The binder covers a largely hydrophobic patch of beta strands and neighbouring loops on an FAD-binding FR-type domain-containing protein. It is an 84-residue minibinder whose first helix lies across the strands, while its third helix meets a loop beside them. All structures and binding effects described here are computed, and however plausible, none has been measured.

Target sequence: MYQIISKETLAPAIHEYEILAPKVAKKAKAGQFVILRVDENGERIPLTIADYNREAGTITIVFAEAGYSTKKLAKLNAGDAVQDFVGPLGVPSHVERFGKVVMVAGGVGVLRFSPSPGI

Starting binder: GESEAARYQREASRYLPAIAENLYLVLMIFGRKILEKGGFSEAAIEEFLAYLKELAKTDPEKMKELVEMLLDPEGFIAYVRSVQ

Structure prediction before any mutation:
Amino acid sequence: MYQIISKETLAPAIHEYEILAPKVAKKAKAGQFVILRVDENGERIPLTIADYNREAGTITIVFAEAGYSTKKLAKLNAGDAVQDFVGPLGVPSHVERFGKVVMVAGGVGVLRFSPSPGI
Amino acid sequence: GESEAARYQREASRYLPAIAENLYLVLMIFGRKILEKGGFSEAAIEEFLAYLKELAKTDPEKMKELVEMLLDPEGFIAYVRSVQ
């Protein structure tokens, strides 16, 4: 089970969750995704990793209510949990496209999703 | 037998269209904030978001690149101006 630490509605029918998933957060890289299931009856929902926090062990996802499964996900709140949260999946984004100069100049670490949606 | 990693790699390809839609949401939410702070009009922002919606159908790799560009707000702004 993977606990929802925080929920914010960013626009009508568009929500941001911070999910406690330390093993995923430890390995997550920009451009990867997770597959989420709300419960044993739920479909698999593929979602981009919008942000991660390795110290807190959390992954940030953003989703729109589009069908039955995402509407069911949207009814949850902070303190609720989802059944499955599998990742990180997919090919990480290529740091060298923007970070070739940065990697040459001082190494890596530039490539993150880190705009905080907080407010 | 197929490893868990190989299964996930195969499933990743299957989910590509849904991932592209989700990349658009990420860009819409965080890209809008950058453009608002950069002084873009609401009309200019909406025009760019419409462009992204079409791009998500035709070039998911470019969508991934644009999400990366959110780490460089000045570069993101320059890109948006170049496609107006």
């Amino acid at each position: 089970m993977y606990q929802i630490i925080s929920k914010e509605t960013l626009a009508p029918a568009i929500h941001e969750y911070e999910i406690l998933a330390p093993k995923v957060a430890k390995k997550a890289k920009a451009g990867q995704f997770v597959i989420l299931r709300v419960d044993e009856n739920g479909e698999r929902i593929p979602l981009t990793i919008a942000d991660y926090n390795r110290e807190a062990g959390t992954i940030t996802i953003v989703f729109a209510e589009a069908g039955y499964s995402t509407k069911k996900l949207a009814k949850l709140n902070a303190g609720d949990a989802v059944q499955d949260f599998v990742g990180p999946l997919g090919v990480p984004s290529h740091v060298e496209r923007f970070g070739k100069v940065v990697m040459v100049a001082g190494g890596v670490g530039v490539l993150r999703f880190s705009p905080s949606p907080g407010i | 037998g197929e490893s868990e990693a190989a299964r996930y790699q195969r499933e990743a390809s299957r989910y590509l269209p849904a991932i592209a839609e989700n990349l658009y949401l990420v860009l819409m939410i965080f890209g809008r904030k950058i453009l608002e702070k950069g002084g873009f009009s609401e009309a200019a922002i909406e025009e760019f978001l419409a462009y992204l919606k079409e791009l998500a159908k035709t070039d998911p790799e470019k969508m991934k690149e644009l999400v990366e560009m959110l780490l460089d707000p000045e570069g993101f702004i320059a890109y948006v101006r170049s496609v107006q």

Each candidate is made from, and compared with, the best design so far, called the parent sequence. Changes always refer to binder positions.

## Candidate 1: K33W

Binder K33, in helix 1, has no lasting contact with the target. With tryptophan there, the candidate scores below the parent sequence. It cannot be placed reliably on the target, so contacts offer no explanation.

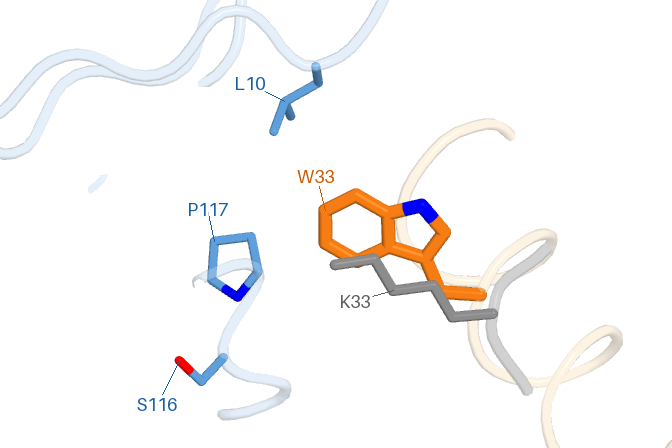
K33W is overlaid on the parent's pose near target L10, S116 and P117, with the old side chain gray, the new one orange and target residues blue. These views use one predicted model apiece and draw its polar contacts as dashes; some don't hold up in repeat predictions, and the text doesn't count them.

## Candidate 2: E11F/K64Y

Binder E11 makes no consistent contact, while K64 hydrogen-bonds to the backbone of target V91. Predicted affinity is lower with the two aromatic replacements. The model settles on no dependable binding position, and neither change can be blamed alone.

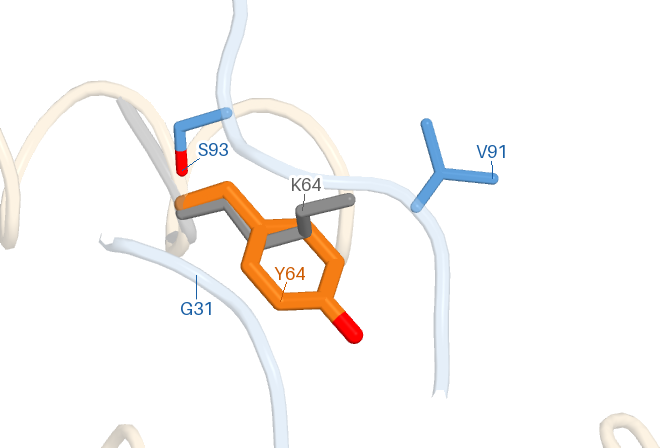
K64Y is overlaid on the parent's pose beside target G31, V91 and S93.

## Candidate 3: L25E

Binder L25 rests against target I14, F63 and A64. The glutamate variant is predicted to bind more weakly. Its placement is uncertain, but the likely cost is burying a charge among nonpolar side chains that cannot replace its water shell.

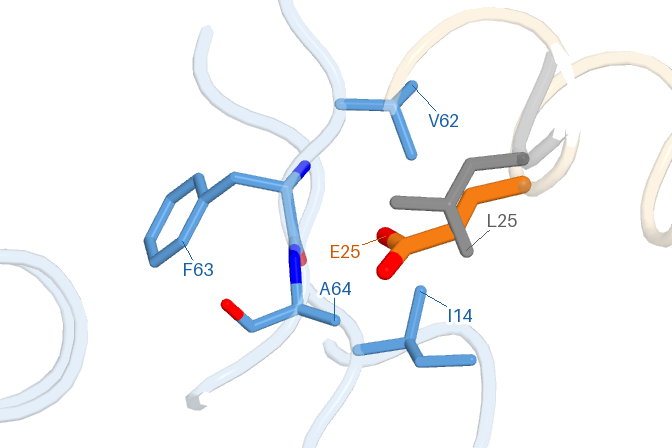
L25E is overlaid on the parent's pose among target I14, V62, F63 and A64.

## Candidate 4: M69K

Binder M69, in helix 3, has no regular partner on the target. Lysine scores about level, and the change is not kept. It grazes target R97, while binder V26 and I29 lose touch with target T48 and L10, respectively.

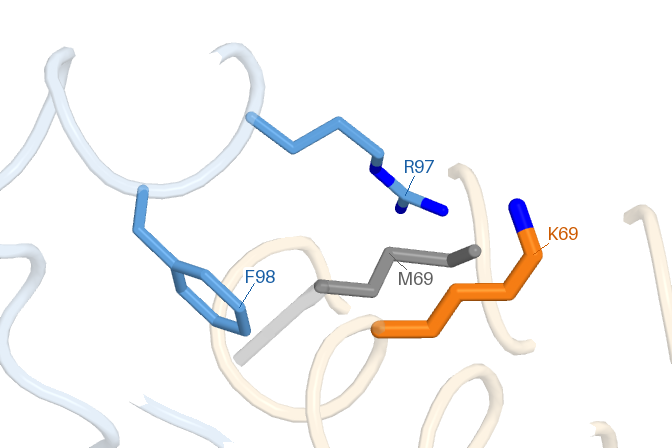
M69K is shown with target R97 and F98.

## Candidate 5: N22H

Binder N22 lies against target L47 and T48, hydrogen-bonding to the T48 side chain and the backbones of target T48 and V62. Histidine is inferior by the score. No reliable complex emerges, though a ring probably cannot reproduce the bonding geometry of the small amide.

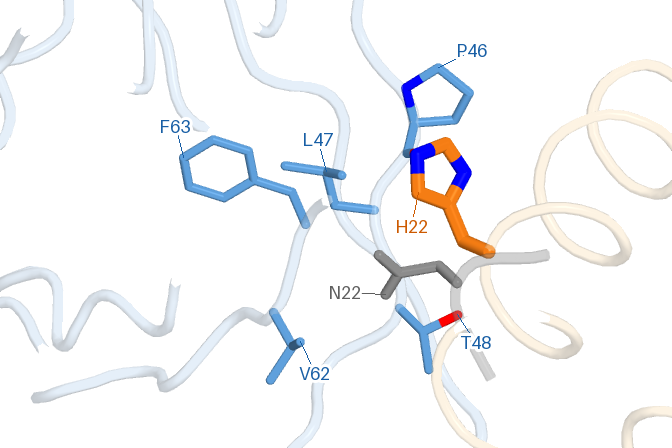
N22H is shown with target L47, T48 and V62.

## Candidate 6: K64Q/V67A

Binder K64 bonds to the backbone of target V91, and V67 has no stable contact. Predicted affinity is essentially unchanged, so the parent sequence stays. In a shifted pose, Q64 brushes target G31 and S93, and A67 meets target F98. The lysine's hydrogen bond seems dispensable, or its loss is offset.

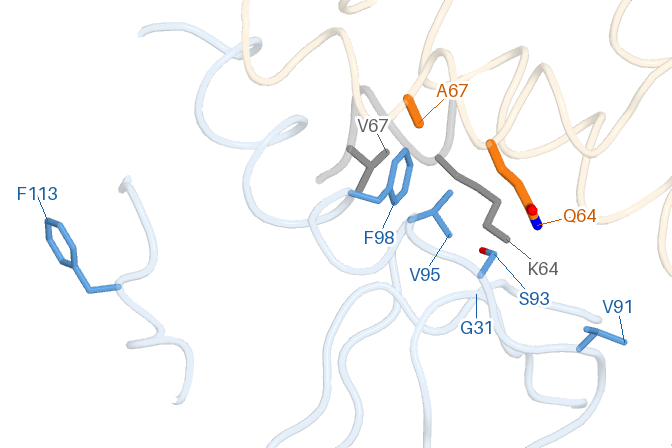
K64Q/V67A is shown with target G31, V91, S93 and F98.

## Candidate 7: E65R

Binder E65 does not engage the target steadily. Reversing its charge leaves the score about the same, and the change is dropped. The binder shifts, but arginine only skims target H94, suggesting that charge matters little here.

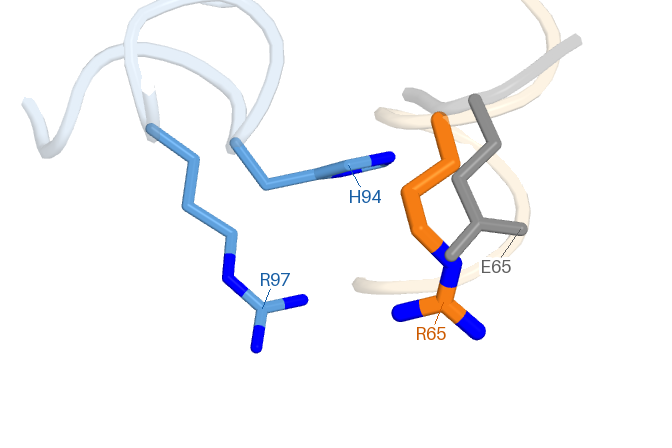
E65R is shown with target H94 and R97.

## Candidate 8: L71R

Binder L71 makes only glancing contact with target V110, L111 and R112. This candidate scores far above the parent sequence and replaces it. Arginine forms a salt bridge with target D51 and leans on target Y52, and as the pose adjusts, binder Y15 reaches target R44 and binder F30 reaches target L10. Trading a loosely used leucine for a complementary charge probably anchors helix 3.

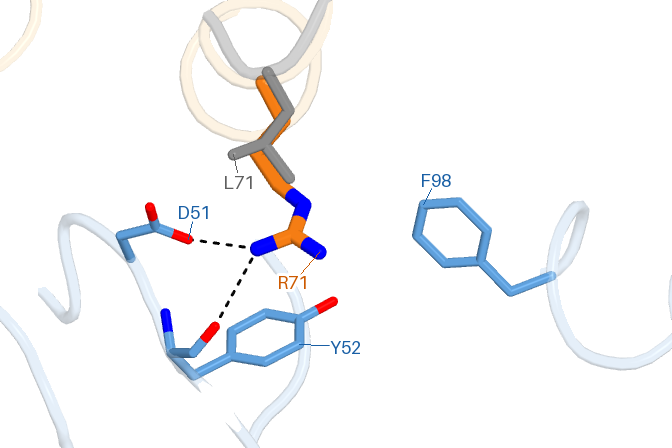
L71R is shown near target D51, Y52 and F98, with the old binder overlaid on the new pose.

## Candidate 9: Q9N/E61L

Binder Q9 lightly touches target G90 and V91, while E61 has no persistent contact. Together the changes give lower predicted affinity. N9 has no steady partner, L61 meets target L111, and the shifted binder loses the contact between its F30 and target L10. Either change could be responsible.

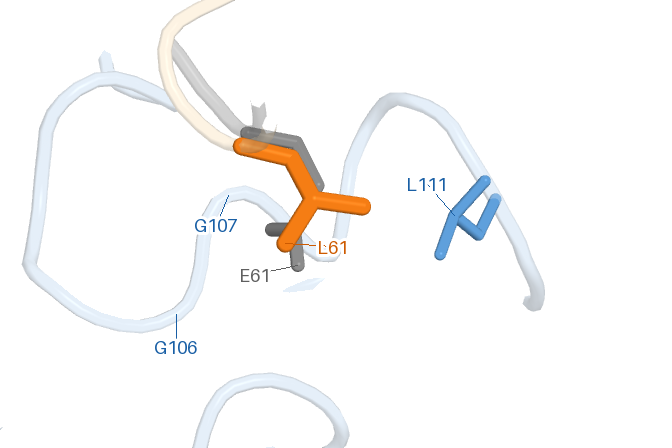
E61L is shown near target G106, G107 and L111, with the old binder overlaid on the new pose.

## Candidate 10: V26I

Binder V26 sits against target T48 and A50. The isoleucine variant is predicted to bind more tightly and becomes the parent sequence. I26 contacts target T48 and V62, and a shift brings binder Y8 onto target I35. The extra carbon plausibly fills space over the strands, outweighing the approach of like charges, binder E4 to target D84 and binder R7 to target R44.

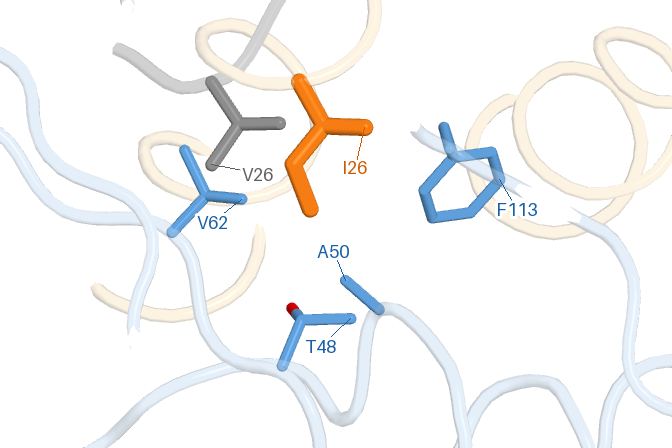
V26I is shown with target T48, A50 and V62.

## Candidate 11: E65D/R71L

In the current parent sequence, E65 lies against target F98 and R71 pairs with target D51. Predicted affinity is far lower after these changes. D65 only grazes target S93, H94 and V95, while L71 touches target L111. Given candidate 8, losing the salt bridge is the likeliest cause, although E65D is not tested alone.

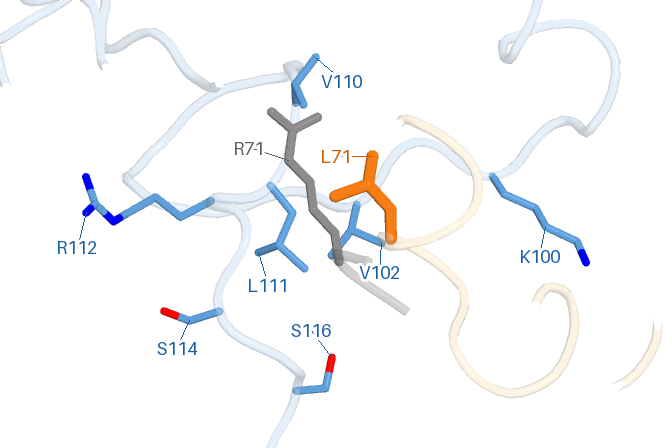
R71L is shown with target V110, L111 and R112.

## Candidate 12: A12R/F30I

Binder A12 tucks against target F33, and binder F30 contacts target L10 and L111. The pair scores far below the parent sequence. In the shifted complex, R12 finds no stable partner and I30 scarcely reaches target E16 and V62. Arginine may be too bulky and isoleucine too short, but their effects cannot be separated.

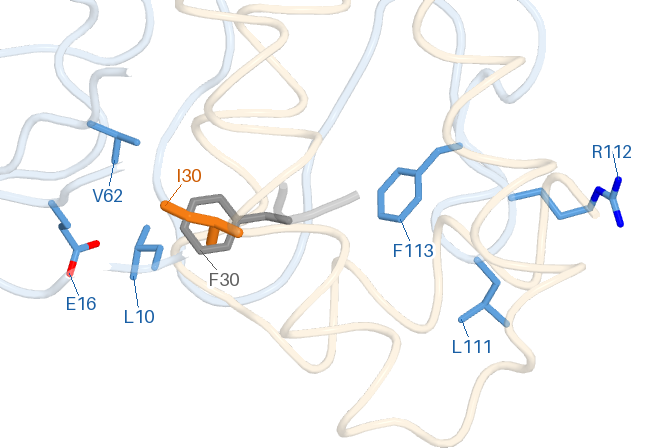
F30I is shown with target L10, E16, V62 and L111.

## Candidate 13: E65L

Binder E65 rests on target F98. By the score, leucine is equivalent, and it is not carried forward. It contacts target V95 instead, which fits the idea of a tolerant position at the interface's edge.

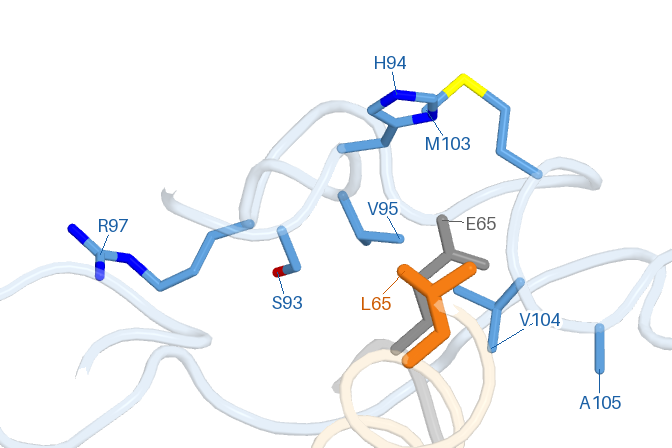
E65L is shown with target S93, H94, V95 and R97.

## Candidate 14: F30A

The ring of binder F30 touches target L10 and L111. Alanine is far inferior by the score. The variant has no trustworthy pose, but a methyl group presumably cannot supply the hydrophobic surface that holds this end of helix 1 down.

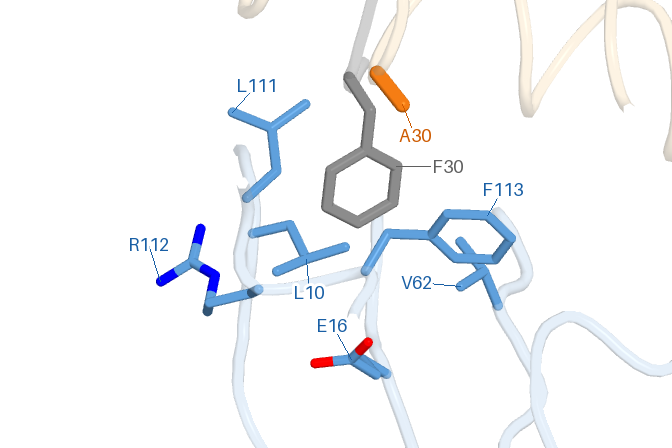
F30A is overlaid on the parent's pose near target L10, E16, V62 and L111.

## Candidate 15: P60V/K64A

Binder P60 has no sustained contact, while K64 touches target G31 and S93 and bonds to the backbone of target V91. The candidate is superior by the score, and both changes are kept. V60 meets target V91, and A64 sits against target G31. The binder resettles, bringing its A12 to target P92, its F30 to target V62 and its V67 to target A30. Compact nonpolar residues may fit these loops more closely, though the credit belongs to the pair.

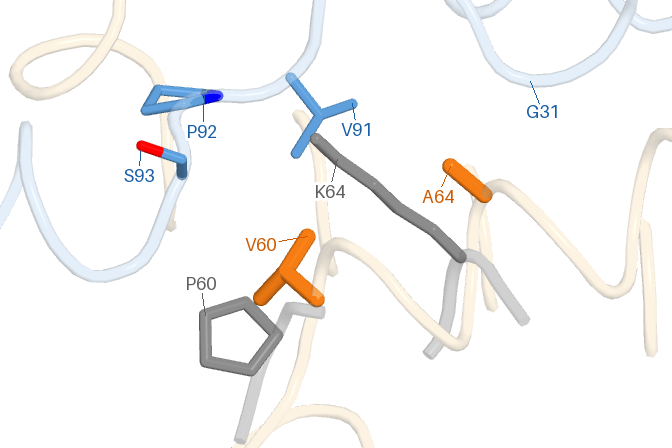
P60V/K64A is shown with target G31, V91, P92 and S93.

## Candidate 16: A12I/R71W

Binder A12 contacts target F33 and P92, and R71 engages target D51 and Y52. This variant is predicted to bind far more weakly. I12 retains only target F33, while W71 lies against target D51 and L111 without a salt bridge. Helix 3 also loses contacts with target A30 and V91. The missing charge pair probably matters, and added bulk at position 12 may contribute.

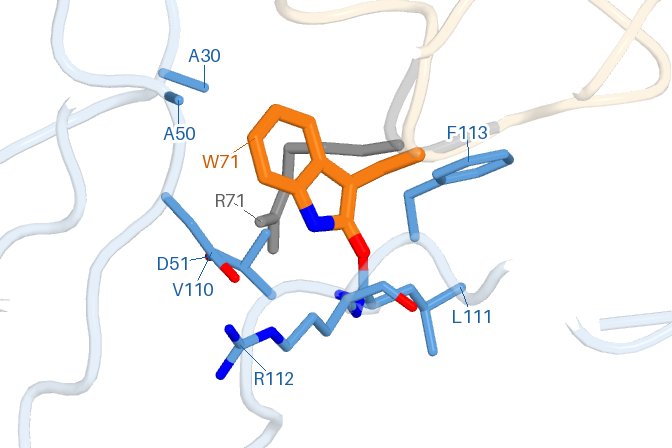
R71W is shown near target A30, D51 and L111, with the old binder overlaid on the new pose.

## Candidate 17: L25I/I26F

Binder L25 covers target I14, V62, F63 and A64, and I26 covers target T48, A50 and V62. The result scores far below the parent sequence. The binder adopts a different pose, in which F26 keeps the same partners but I25 loses target V62 and F63. Both replacements are hydrophobic, so shape at one or both positions is the likely problem.

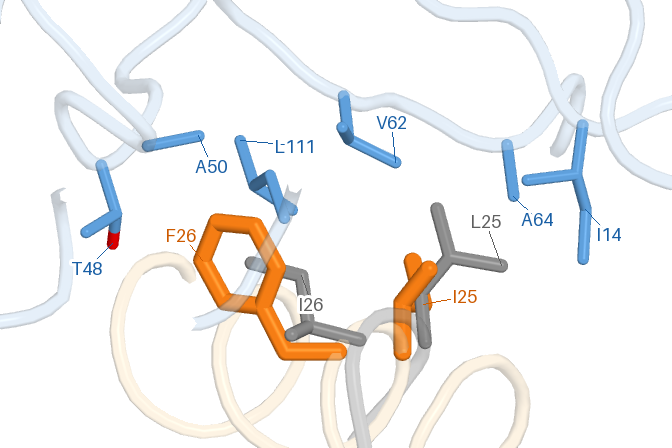
L25I/I26F is shown near target I14, T48, A50, V62 and A64, with the old binder overlaid on the new pose.

## Candidate 18: Y8L

Binder Y8 touches target I35, R44, V86 and L89, and hydrogen-bonds to that arginine. Predicted affinity hardly moves, and the parent sequence stands. Leucine keeps target I35 and V86, suggesting that this hydrophobic contact suffices without the hydrogen bond.

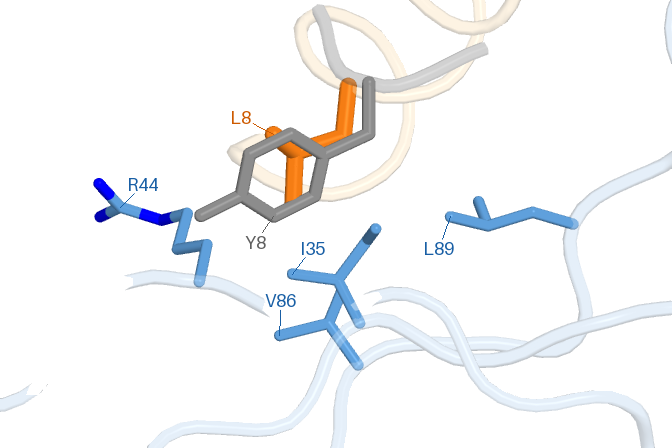
Y8L is shown with target I35, R44, V86 and L89.

## What the predictions favor

The best design is candidate 15, which carries V26I/P60V/K64A/L71R and scores far above the starting binder.

Final sequence: GESEAARYQREASRYLPAIAENLYLILMIFGRKILEKGGFSEAAIEEFLAYLKELAKTDVEKMAELVEMLRDPEGFIAYVRSVQ

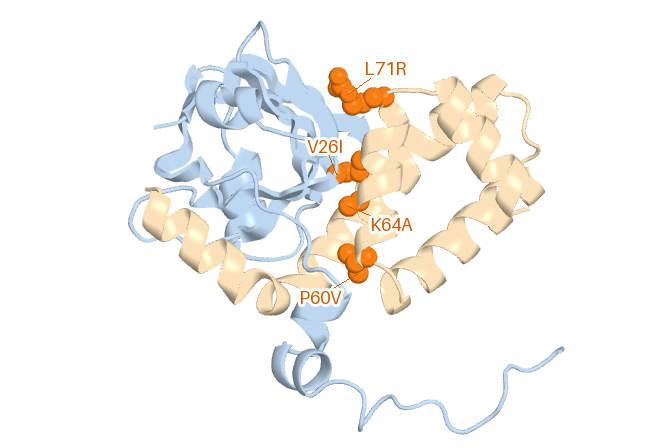
The final complex has the target in pale blue and the binder in pale orange, with side chains that differ from the start as orange spheres.

On binder helix 1, the predictions favor closely fitted hydrophobic side chains: leucine at 25 against target I14 and F63, isoleucine at 26 over target T48 and V62, and phenylalanine at 30 by target L10. Among them, asparagine at 22 supplies hydrogen bonds to the target backbone. Alanine appears to suit position 12 against target F33, although larger residues are tried there only alongside other changes.

On binder helix 3, they favor arginine at 71 opposite target D51, the source of the largest predicted gain, and valine at 60 together with alanine at 64 against the target's loops. Binder position 65 tolerates arginine or leucine, and position 8 accepts leucine.

The changes to avoid are a negative charge at binder position 25, histidine at 22, tryptophan at 33, a small residue at 30, loss of the arginine at 71, and the reshaping of the central hydrophobic pair by L25I/I26F.